# Two helices on a thymidylate kinase: reading the interface side chain by side chain

The surface covered here is a mostly oily groove on the target, edged with charged residues and closed at one end by a loop. The target is a bacterial thymidylate kinase, the enzyme that phosphorylates dTMP to dTDP. The binder is a 67-residue minibinder that lays two helices, called helix 1 and helix 2 below, along that groove. Everything here, structures and binding outcomes alike, is computed from models, and none of it has been tested at the bench.

Target sequence: MGFFITFEGIEGCGKSTQLELLKAHLEKKGRAVFSVREPGGTLLGERVRSVLLNGTEEGIDPWAELFLYEACRAQLVAKVIRPALAQGKVVLCDRFFDSTLAYQGFGRGLDVEKIEGLNALATGGLVPDLTFLVDCAEEVGLKRAWARINASMGAREDRFEKEELAFHRRVRDGFLEIARAAPRVKVVDGSREISTVHGEIRDIIEGVAGL

Starting binder sequence: DKEKRKEIREVLEEVLEVLEERYEEFVEEKKKSGDDDSDKKLKKIEEYFGIALARLQALLKRFEKNQ

A model of the two together, with the target as the first chain:
Amino acid sequence: MGFFITFEGIEGCGKSTQLELLKAHLEKKGRAVFSVREPGGTLLGERVRSVLLNGTEEGIDPWAELFLYEACRAQLVAKVIRPALAQGKVVLCDRFFDSTLAYQGFGRGLDVEKIEGLNALATGGLVPDLTFLVDCAEEVGLKRAWARINASMGAREDRFEKEELAFHRRVRDGFLEIARAAPRVKVVDGSREISTVHGEIRDIIEGVAGL
Amino acid sequence: DKEKRKEIREVLEEVLEVLEERYEEFVEEKKKSGDDDSDKKLKKIEEYFGIALARLQALLKRFEKNQ
Repeated sequence: MGFFITFEGIEGCGKSTQLELLKAHLEKKGRAVFSVREPGGTLLGERVRSVLLNGTEEGIDPWAELFLYEACRAQLVAKVIRPALAQGKVVLCDRFFDSTLAYQGFGRGLDVEKIEGLNALATGGLVPDLTFLVDCAEEVGLKRAWARINASMGAREDRFEKEELAFHRRVRDGFLEIARAAPRVKVVDGSREISTVHGEIRDIIEGVAGL
Repeated sequence: DKEKRKEIREVLEEVLEVLEERYEEFVEEKKKSGDDDSDKKLKKIEEYFGIALARLQALLKRFEKNQ
């Protein structure tokens, strides 16, 4: 049987960087490793990702948006993740159903119990063996994310920044609530040096899974 | 604009197909388990799925009508 690991966190806290470092580390140790992201990882998932990121001029109802994520998840689990796990691979997934709970639930205010039910439907009960929440203060994460945007787009509005900060605070608090309730979720401080965070992740992986 | 709307419509249609297939598989999986707790969970998920389907179908209609 394989091992299923997910990476979670708000933008700007280093989630993807840590995933890539762990992947390289495990591959160097001779493990078969497969990495994917949500939304994405299948033909449908990449098309939905494009719709969510680029084609939202009319706006999308929050419940419709939720189900776009759930359809991507169902496809990814059935066509990609479960087969890889059955082959004994370590699967690293950049965002999974905890993101939906944090963003659509805690962030947008959709019913958490309904999201949990739909996650169970989409995944057929598949749960990550281990989840790394790469956490940092929303102010730090948004500054890193907006530095990239501002370099390409210019000035930003203070009112928009405050609303975005408040949303991401709710999302971060949501992730931390999920972590408190689920032992599989390990919180690491994403504001620290990249190599320090990677070392903590390696230690946790070795201690939990012997990887 | 028209090509972008067509692409979105096609994605939504495929999403609906995937969710319907997954729902049918989920119902079959729960019937195989055969316990009473599965029946209660199935009814709740059936309700949530119905809401989802209606919301996605409404969204799809918006993209069918606008040219």

On the target, the groove floor includes Leu44, Val48, Val51, Phe67, Leu68, Ala71, Leu118 and Leu121. Arg47, Glu70, Glu113 and Lys114 supply charge around it, and the loop from Gly55 to Asp61 closes one end. Binder helix 1 runs past Val51, Leu44 and Phe67 to Leu121. Helix 2 runs from Glu113 and Gly117 past Phe67 to Asp61 and Glu58. Each step below changes the working design, meaning the best design so far, and is compared with it.

## Helix 2 beside Gly117 and Lys114

The first step is Ile45Met. Binder Ile45 sits on helix 2 and packs against target Gly117 and Leu121. Re: Ile45Met on this binder, the prediction is that it binds the target just like the working design, which stays as it was. Met45 keeps both contacts and adds Leu118. One oily side chain replaces another of similar size, which probably explains why so little changes.

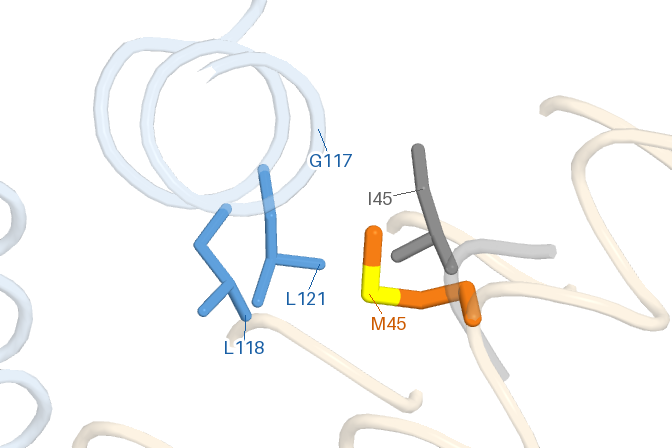
Close-up of Ile45Met with target residues Gly117, Leu118 and Leu121; the old side chain is gray, the new one orange and the target blue. In every panel, a dashed line is a polar contact in that particular model; the text goes by what most predictions agree on, which may be fewer bonds.

Next comes Ile51His, further along helix 2. Ile51 only grazes target Phe67 and Lys114. Variant Ile51His on the binder; predicted affinity matched to the working design, which is kept. His51 makes no steady contact with the target. The old residue contributed little here, so there was probably little to lose.

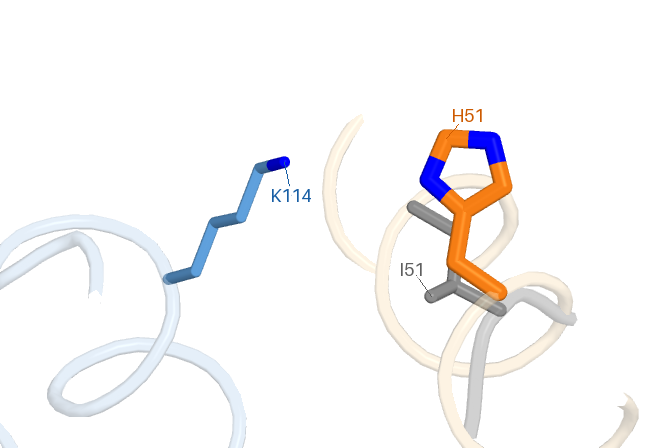
Close-up of Ile51His near target residue Lys114.

## Helix 1 from Arg47 to Leu121

Val11Asp moves to the middle of the helix 1 face. Val11 packs on target Arg47, Val48 and Val51. Note re Val11Asp: it is predicted to weaken affinity for the target by a large margin, and the working design stands. The model gives no trustworthy placement for Asp11, so its contacts can't be read. A likely reason is that a charged side chain is a poor replacement for an oily one facing two valines, even with Arg47 close by.

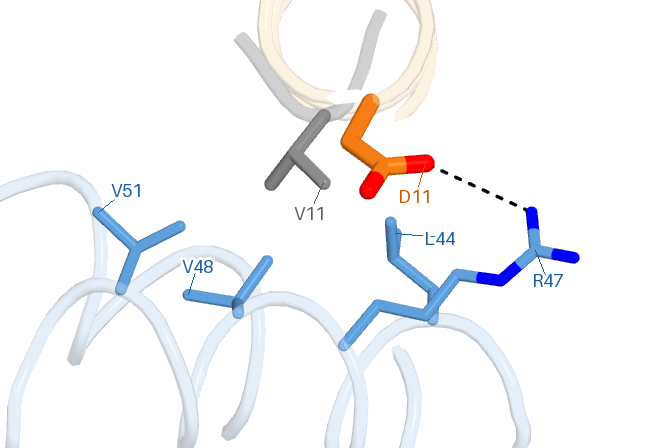
Close-up of Val11Asp with target residues Leu44, Arg47, Val48 and Val51.

The next step pairs two helix 1 mutations, Glu14Ile + Arg22Met. Glu14 packs on target Leu44 and forms a salt bridge with Arg47. Arg22 packs on Leu121 and hydrogen-bonds to that residue's backbone. Our calculations indicate that Glu14Ile + Arg22Met strongly disfavors complex formation with the target, so neither mutation is carried forward. Neither new side chain is placed reliably. Both swaps remove a charged group that had a polar partner, which may be the problem, but the step can't say which loss matters more.

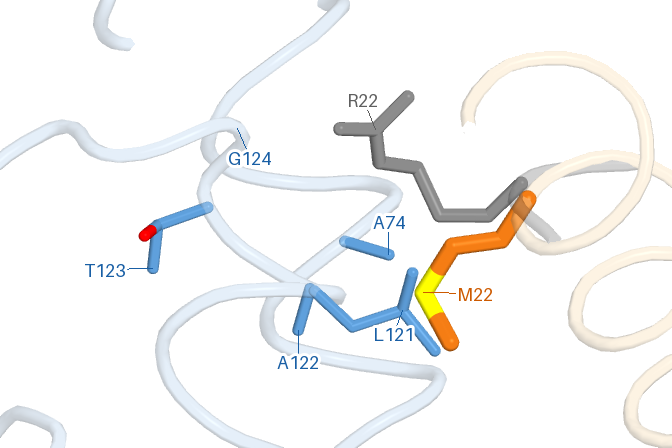
Close-up of Arg22Met with target residues Ala74, Leu121, Ala122, Thr123 and Gly124.

## Tyr48, Val18 and the floor of the groove

Tyr48Phe returns to helix 2, where Tyr48 packs on target Lys114 and Leu118. The Tyr48Phe variant of this binder is predicted to be no different from the working design in binding, and the working design is unchanged. Phe48 still packs on Lys114 and Leu118, and also reaches Trp63, Leu66 and Phe67. The tyrosine hydroxyl has no listed hydrogen bond in this design, so an aromatic ring without it probably does the same job.

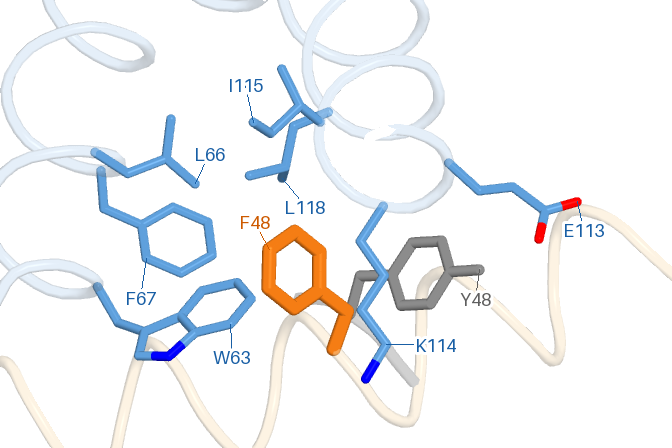
Close-up of Tyr48Phe with target residues Trp63, Leu66, Phe67, Glu113, Lys114, Ile115 and Leu118.

Val18Trp + Asn66His touches both helices. Val18 packs on target Leu44, while Asn66, near the end of helix 2, makes only a passing contact with Glu58. Re: Val18Trp + Asn66His on this binder, the prediction is that it binds the target much more loosely, and the working design holds. Neither new residue has a dependable position in the model. Tryptophan is far larger than valine and may not fit between the helix and the groove, though the pairing leaves the share of Asn66His unknown.

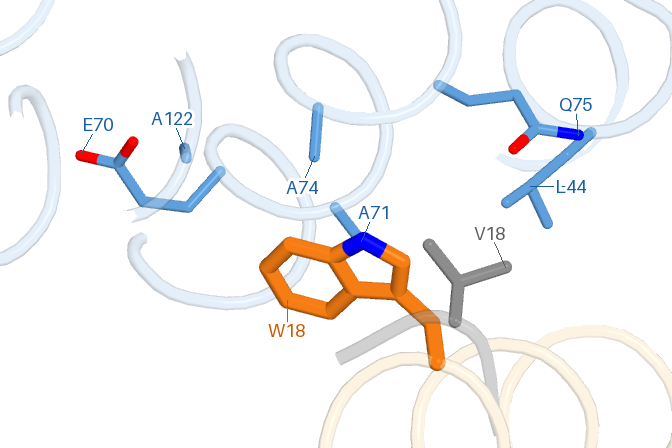
Close-up of Val18Trp with target residues Leu44, Glu70, Ala71, Ala74, Gln75 and Ala122.

Val15Glu + Arg22Trp follows, again on helix 1. Val15 packs on target Leu44, Leu68 and Ala71, and Arg22 holds Leu121 as described above. Variant Val15Glu + Arg22Trp on the binder; predicted affinity sharply decreased relative to the working design, which is retained. The model is unsure where either side chain goes. Val15Glu sets a charge against an oily patch and Arg22Trp gives up the arginine's polar contact; either could plausibly hurt, and the step doesn't separate them.

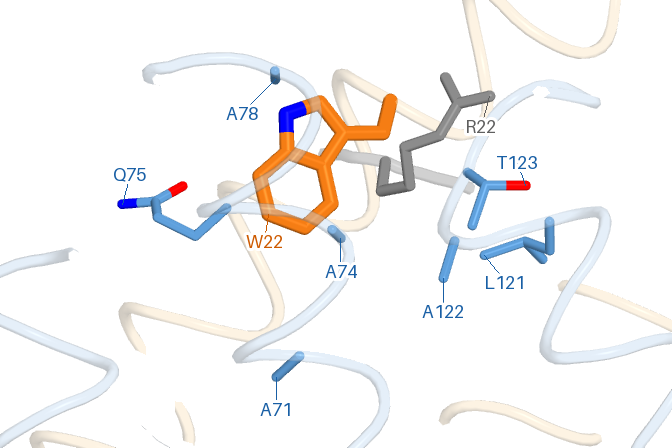
Close-up of Arg22Trp, laid onto the earlier design's pose, with target residues Ala71, Ala74, Gln75, Ala78, Leu121, Ala122 and Thr123.

Ile51Leu goes back to the spot on helix 2 that lightly touches Phe67 and Lys114. Note re Ile51Leu: it is predicted to leave affinity for the target as is, and the working design doesn't change. Leu51 keeps just a faint contact with Phe67. As with histidine here, a position with so little contact probably has little influence.

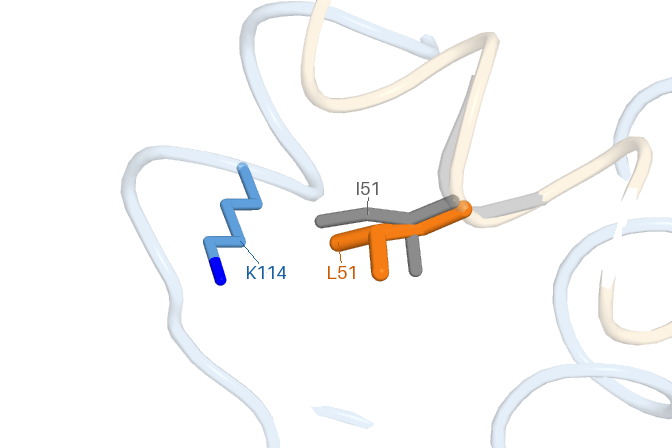
Close-up of Ile51Leu near target residue Lys114.

## Around Leu121, Phe67 and the Asp61 loop

Arg22Leu + Ile45Tyr changes both helices where they meet target Leu121. Arg22 packs on Leu121 and hydrogen-bonds to its backbone; Ile45 packs on Leu121 and Gly117. Our calculations indicate that Arg22Leu + Ile45Tyr disfavors complex formation with the target, and the working design remains in place. The new contacts can't be read with confidence. Leucine can't replace the arginine's hydrogen bond, which may explain part of the loss, but the bulkier Tyr45 could also contribute.

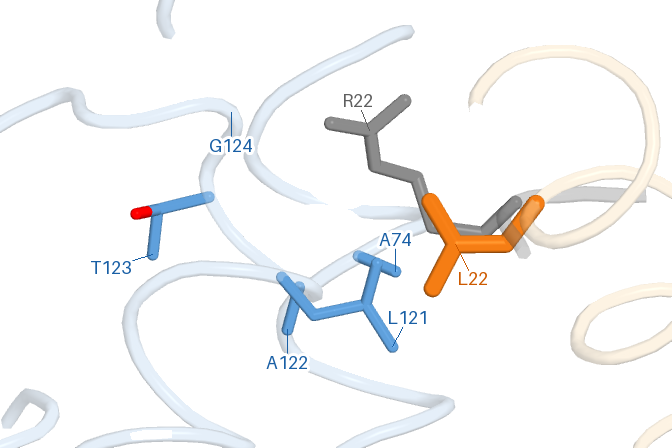
Close-up of Arg22Leu with target residues Ala74, Leu121, Ala122, Thr123 and Gly124.

Leu19Thr is a single mutation in the center of helix 1. Leu19 packs on target Phe67, Glu70 and Ala71. The Leu19Thr variant is predicted to be a weaker binder than the working design, which is kept. Thr19 holds on to Phe67 only, although binder Val18 picks up a contact with Gln75. Threonine is shorter and more polar than leucine, so it probably fills this part of the groove less well.

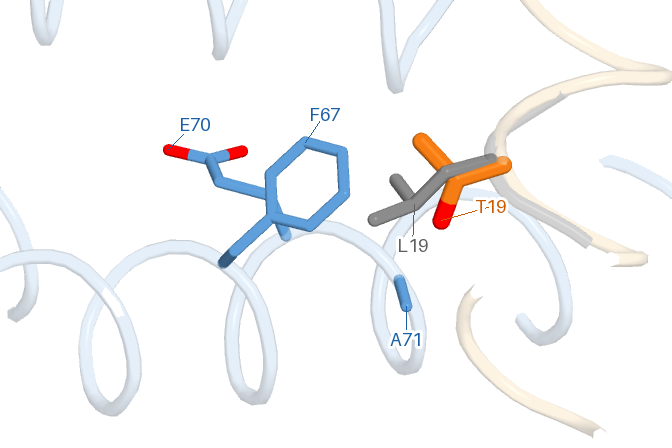
Close-up of Leu19Thr with target residues Phe67, Glu70 and Ala71.

Val11Tyr + Ile45Leu revisits two positions. Val11 packs on Arg47, Val48 and Val51, and Ile45 on Gly117 and Leu121. Re: Val11Tyr + Ile45Leu on this binder, the prediction is that it binds the target far more loosely, so the working design is untouched. No reliable pose emerges for either residue. Tyrosine is much bulkier than valine and may crowd the valine patch. Ile45Leu looks like the milder swap, but it isn't tested alone.

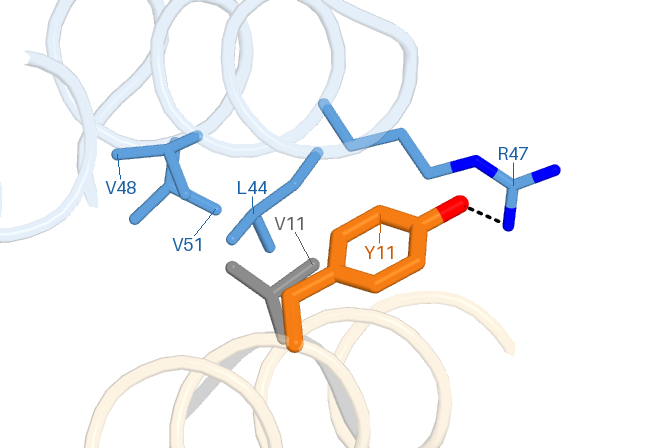
Close-up of Val11Tyr with target residues Leu44, Arg47, Val48 and Val51.

Tyr23Thr + Arg55Asn changes one residue on each helix. Tyr23 packs on target Leu121. Arg55 forms a salt bridge with Asp61 and packs on Trp63. Variant Tyr23Thr + Arg55Asn on the binder; predicted affinity greatly decreased relative to the working design, which stays. The model can't settle either new side chain. The step removes an aromatic ring and a positive charge together, and either loss could be responsible.

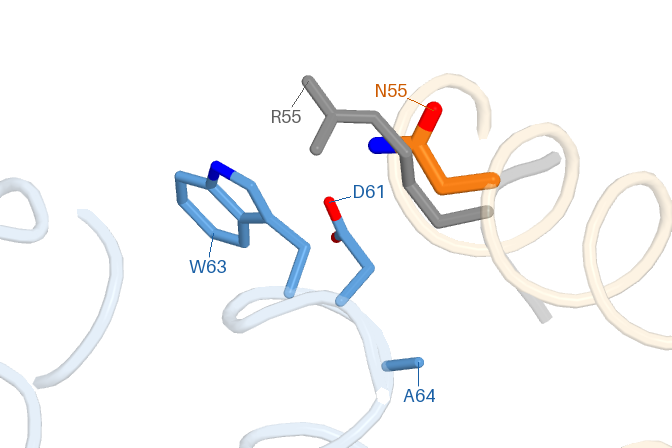
Close-up of Arg55Asn with target residues Asp61, Trp63 and Ala64.

## Helix 1 at Gly55 and Phe67, helix 2 at Asp61

Lys4Arg sits at the start of helix 1, where Lys4 hydrogen-bonds to the backbone of target Asn54. Note re Lys4Arg: it is predicted to improve affinity for the target, and it becomes part of the working design. Arg4 hydrogen-bonds to the backbone of the neighboring Gly55 instead. Elsewhere, Ile8 gains Thr56 and Val18 gains Gln75. Arginine keeps the positive charge and is larger, which may suit this loop, though the shifts at Ile8 and Val18 could matter as much.

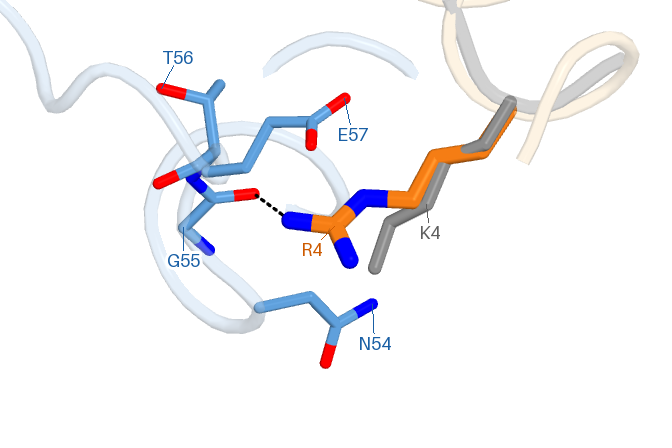
Close-up of Lys4Arg with target residues Asn54, Gly55, Thr56 and Glu57.

Leu19Met returns to the center of helix 1. In the updated working design, Leu19 packs on target Phe67 and Ala71. Our calculations indicate that Leu19Met strongly favors complex formation with the target, and it is carried forward. Met19 packs on Phe67, Ala71 and Glu70. Tyr48 gains packing and a hydrogen bond with Glu113, Phe49 gains Leu121, and Val18 loses Ala71. Methionine is long, flexible and oily, so it probably fills this spot well while the contacts around it rearrange.

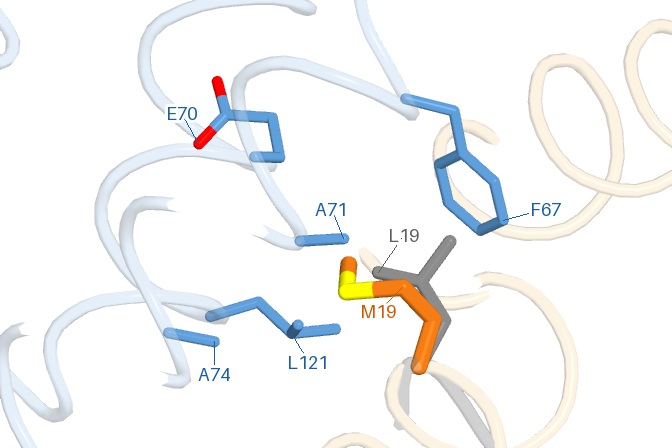
Close-up of Leu19Met with target residues Phe67, Glu70, Ala71, Ala74 and Leu121.

Val15Ser + Arg55His again pairs the two helices. Val15 packs on target Leu44, Leu68 and Ala71. Arg55 packs on Asp61, Trp63 and Ala64 and forms a salt bridge with Asp61. The Val15Ser + Arg55His variant is predicted to be a stronger binder than the working design, and both mutations are kept. Ser15 only skims the oily residues around it. His55 packs on the same three residues and hydrogen-bonds to Asp61. Nearby, Arg5 gains a salt bridge with Glu57, Ile8 packs on Val51, and Met19 reaches Leu121. His55 keeps a polar link to the aspartate, which may help, but the gain can't be assigned to either mutation.

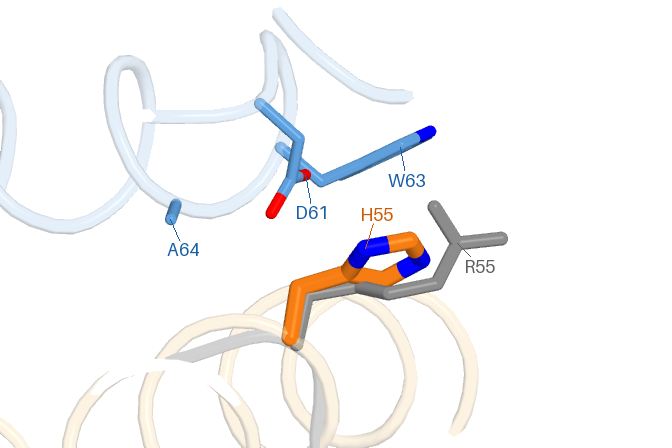
Close-up of Arg55His with target residues Asp61, Trp63 and Ala64.

## Helix 2 by Trp63, helix 1 by Val51

Ile45Met + Ile51His brings two earlier mutations together in the updated working design. Ile45 packs on Gly117 and Leu121, and Ile51 now packs on Trp63 and Lys114. Re: Ile45Met + Ile51His on this binder, the prediction is that it binds the target just like the working design, which is kept. Met45 holds the same two residues, and His51 keeps its two while adding a hydrogen bond to Trp63. Other contacts come and go: Glu47 gains a salt bridge with Lys114, for instance, while Tyr23 loses Leu121. These gains and losses may roughly cancel.

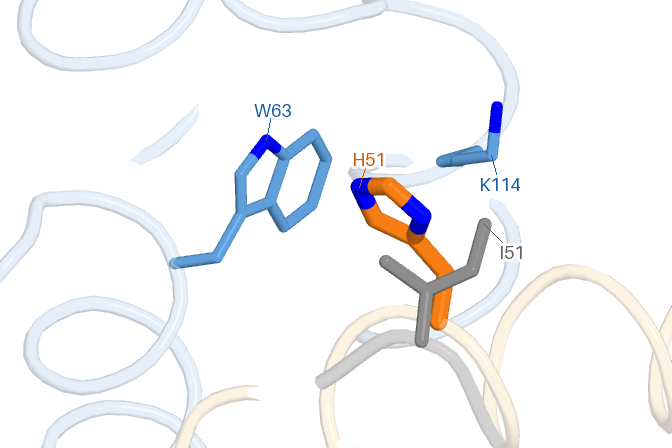
Close-up of Ile51His with target residues Trp63 and Lys114.

Ile8Val trims a side chain near the start of helix 1. Ile8 packs on target Val51 and Thr56. Variant Ile8Val on the binder; predicted affinity matched to the working design, which is unchanged. Val8 packs on the same two residues. Valine is only slightly smaller and just as oily, so it probably serves equally well.

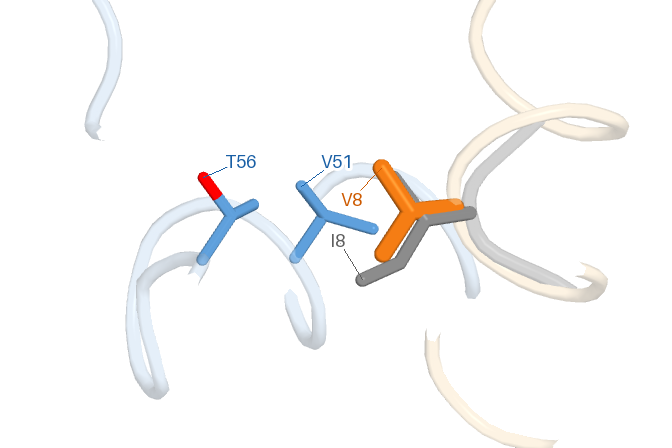
Close-up of Ile8Val with target residues Val51 and Thr56.

The overall best is therefore the design carrying Lys4Arg + Val15Ser + Leu19Met + Arg55His, predicted to bind far more strongly than the starting binder.

Final binder sequence: DKERRKEIREVLEESLEVMEERYEEFVEEKKKSGDDDSDKKLKKIEEYFGIALAHLQALLKRFEKNQ

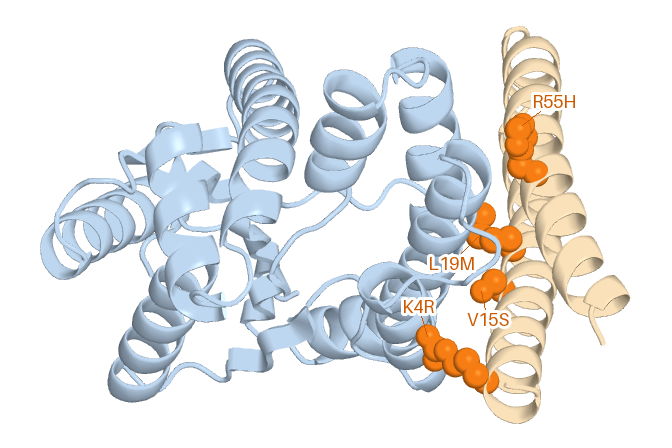
The whole final complex, with the target in pale blue, the binder in pale orange and the side chains that differ from the start as orange spheres.

## What this surface asks of a binder

The predictions favor an oily helix 1 face whose side chains match the space available. Position 19, over Phe67 and Ala71, gives the clearest lesson: methionine is favored over leucine, and leucine over threonine. Position 11 favors a compact oily residue beside Val48 and Val51. Aspartate alone is strongly disfavored there, and tyrosine fares badly in a pair. Position 8 accepts isoleucine or valine.

Oiliness isn't required everywhere. Serine at position 15 belongs to a favored pair despite its weak contacts, whereas glutamate there belongs to a disfavored one. At position 18, keeping valine looks safer than tryptophan, though that also rests on a pair.

Polar partners matter at the edges. Arg22 is best left alone: methionine, tryptophan and leucine all appear in disfavored pairs, though never by themselves. Glu14, facing Arg47, and Tyr23, on Leu121, deserve similar caution on thinner evidence. At position 4, arginine is favored over lysine, although its contact with the loop isn't among the confident ones in the final model. Position 55 seems to want a side chain that can engage Asp61 and pack by Trp63. Histidine does so in a favored pair, while asparagine sits in a disfavored one.

Helix 2 is more forgiving at positions 45 and 51, where the methionine, histidine and leucine swaps tested without a disruptive partner change little. Tyr48 also tolerates phenylalanine in the starting design, but it later gains a hydrogen bond to Glu113, so that swap would need a fresh look in the final one.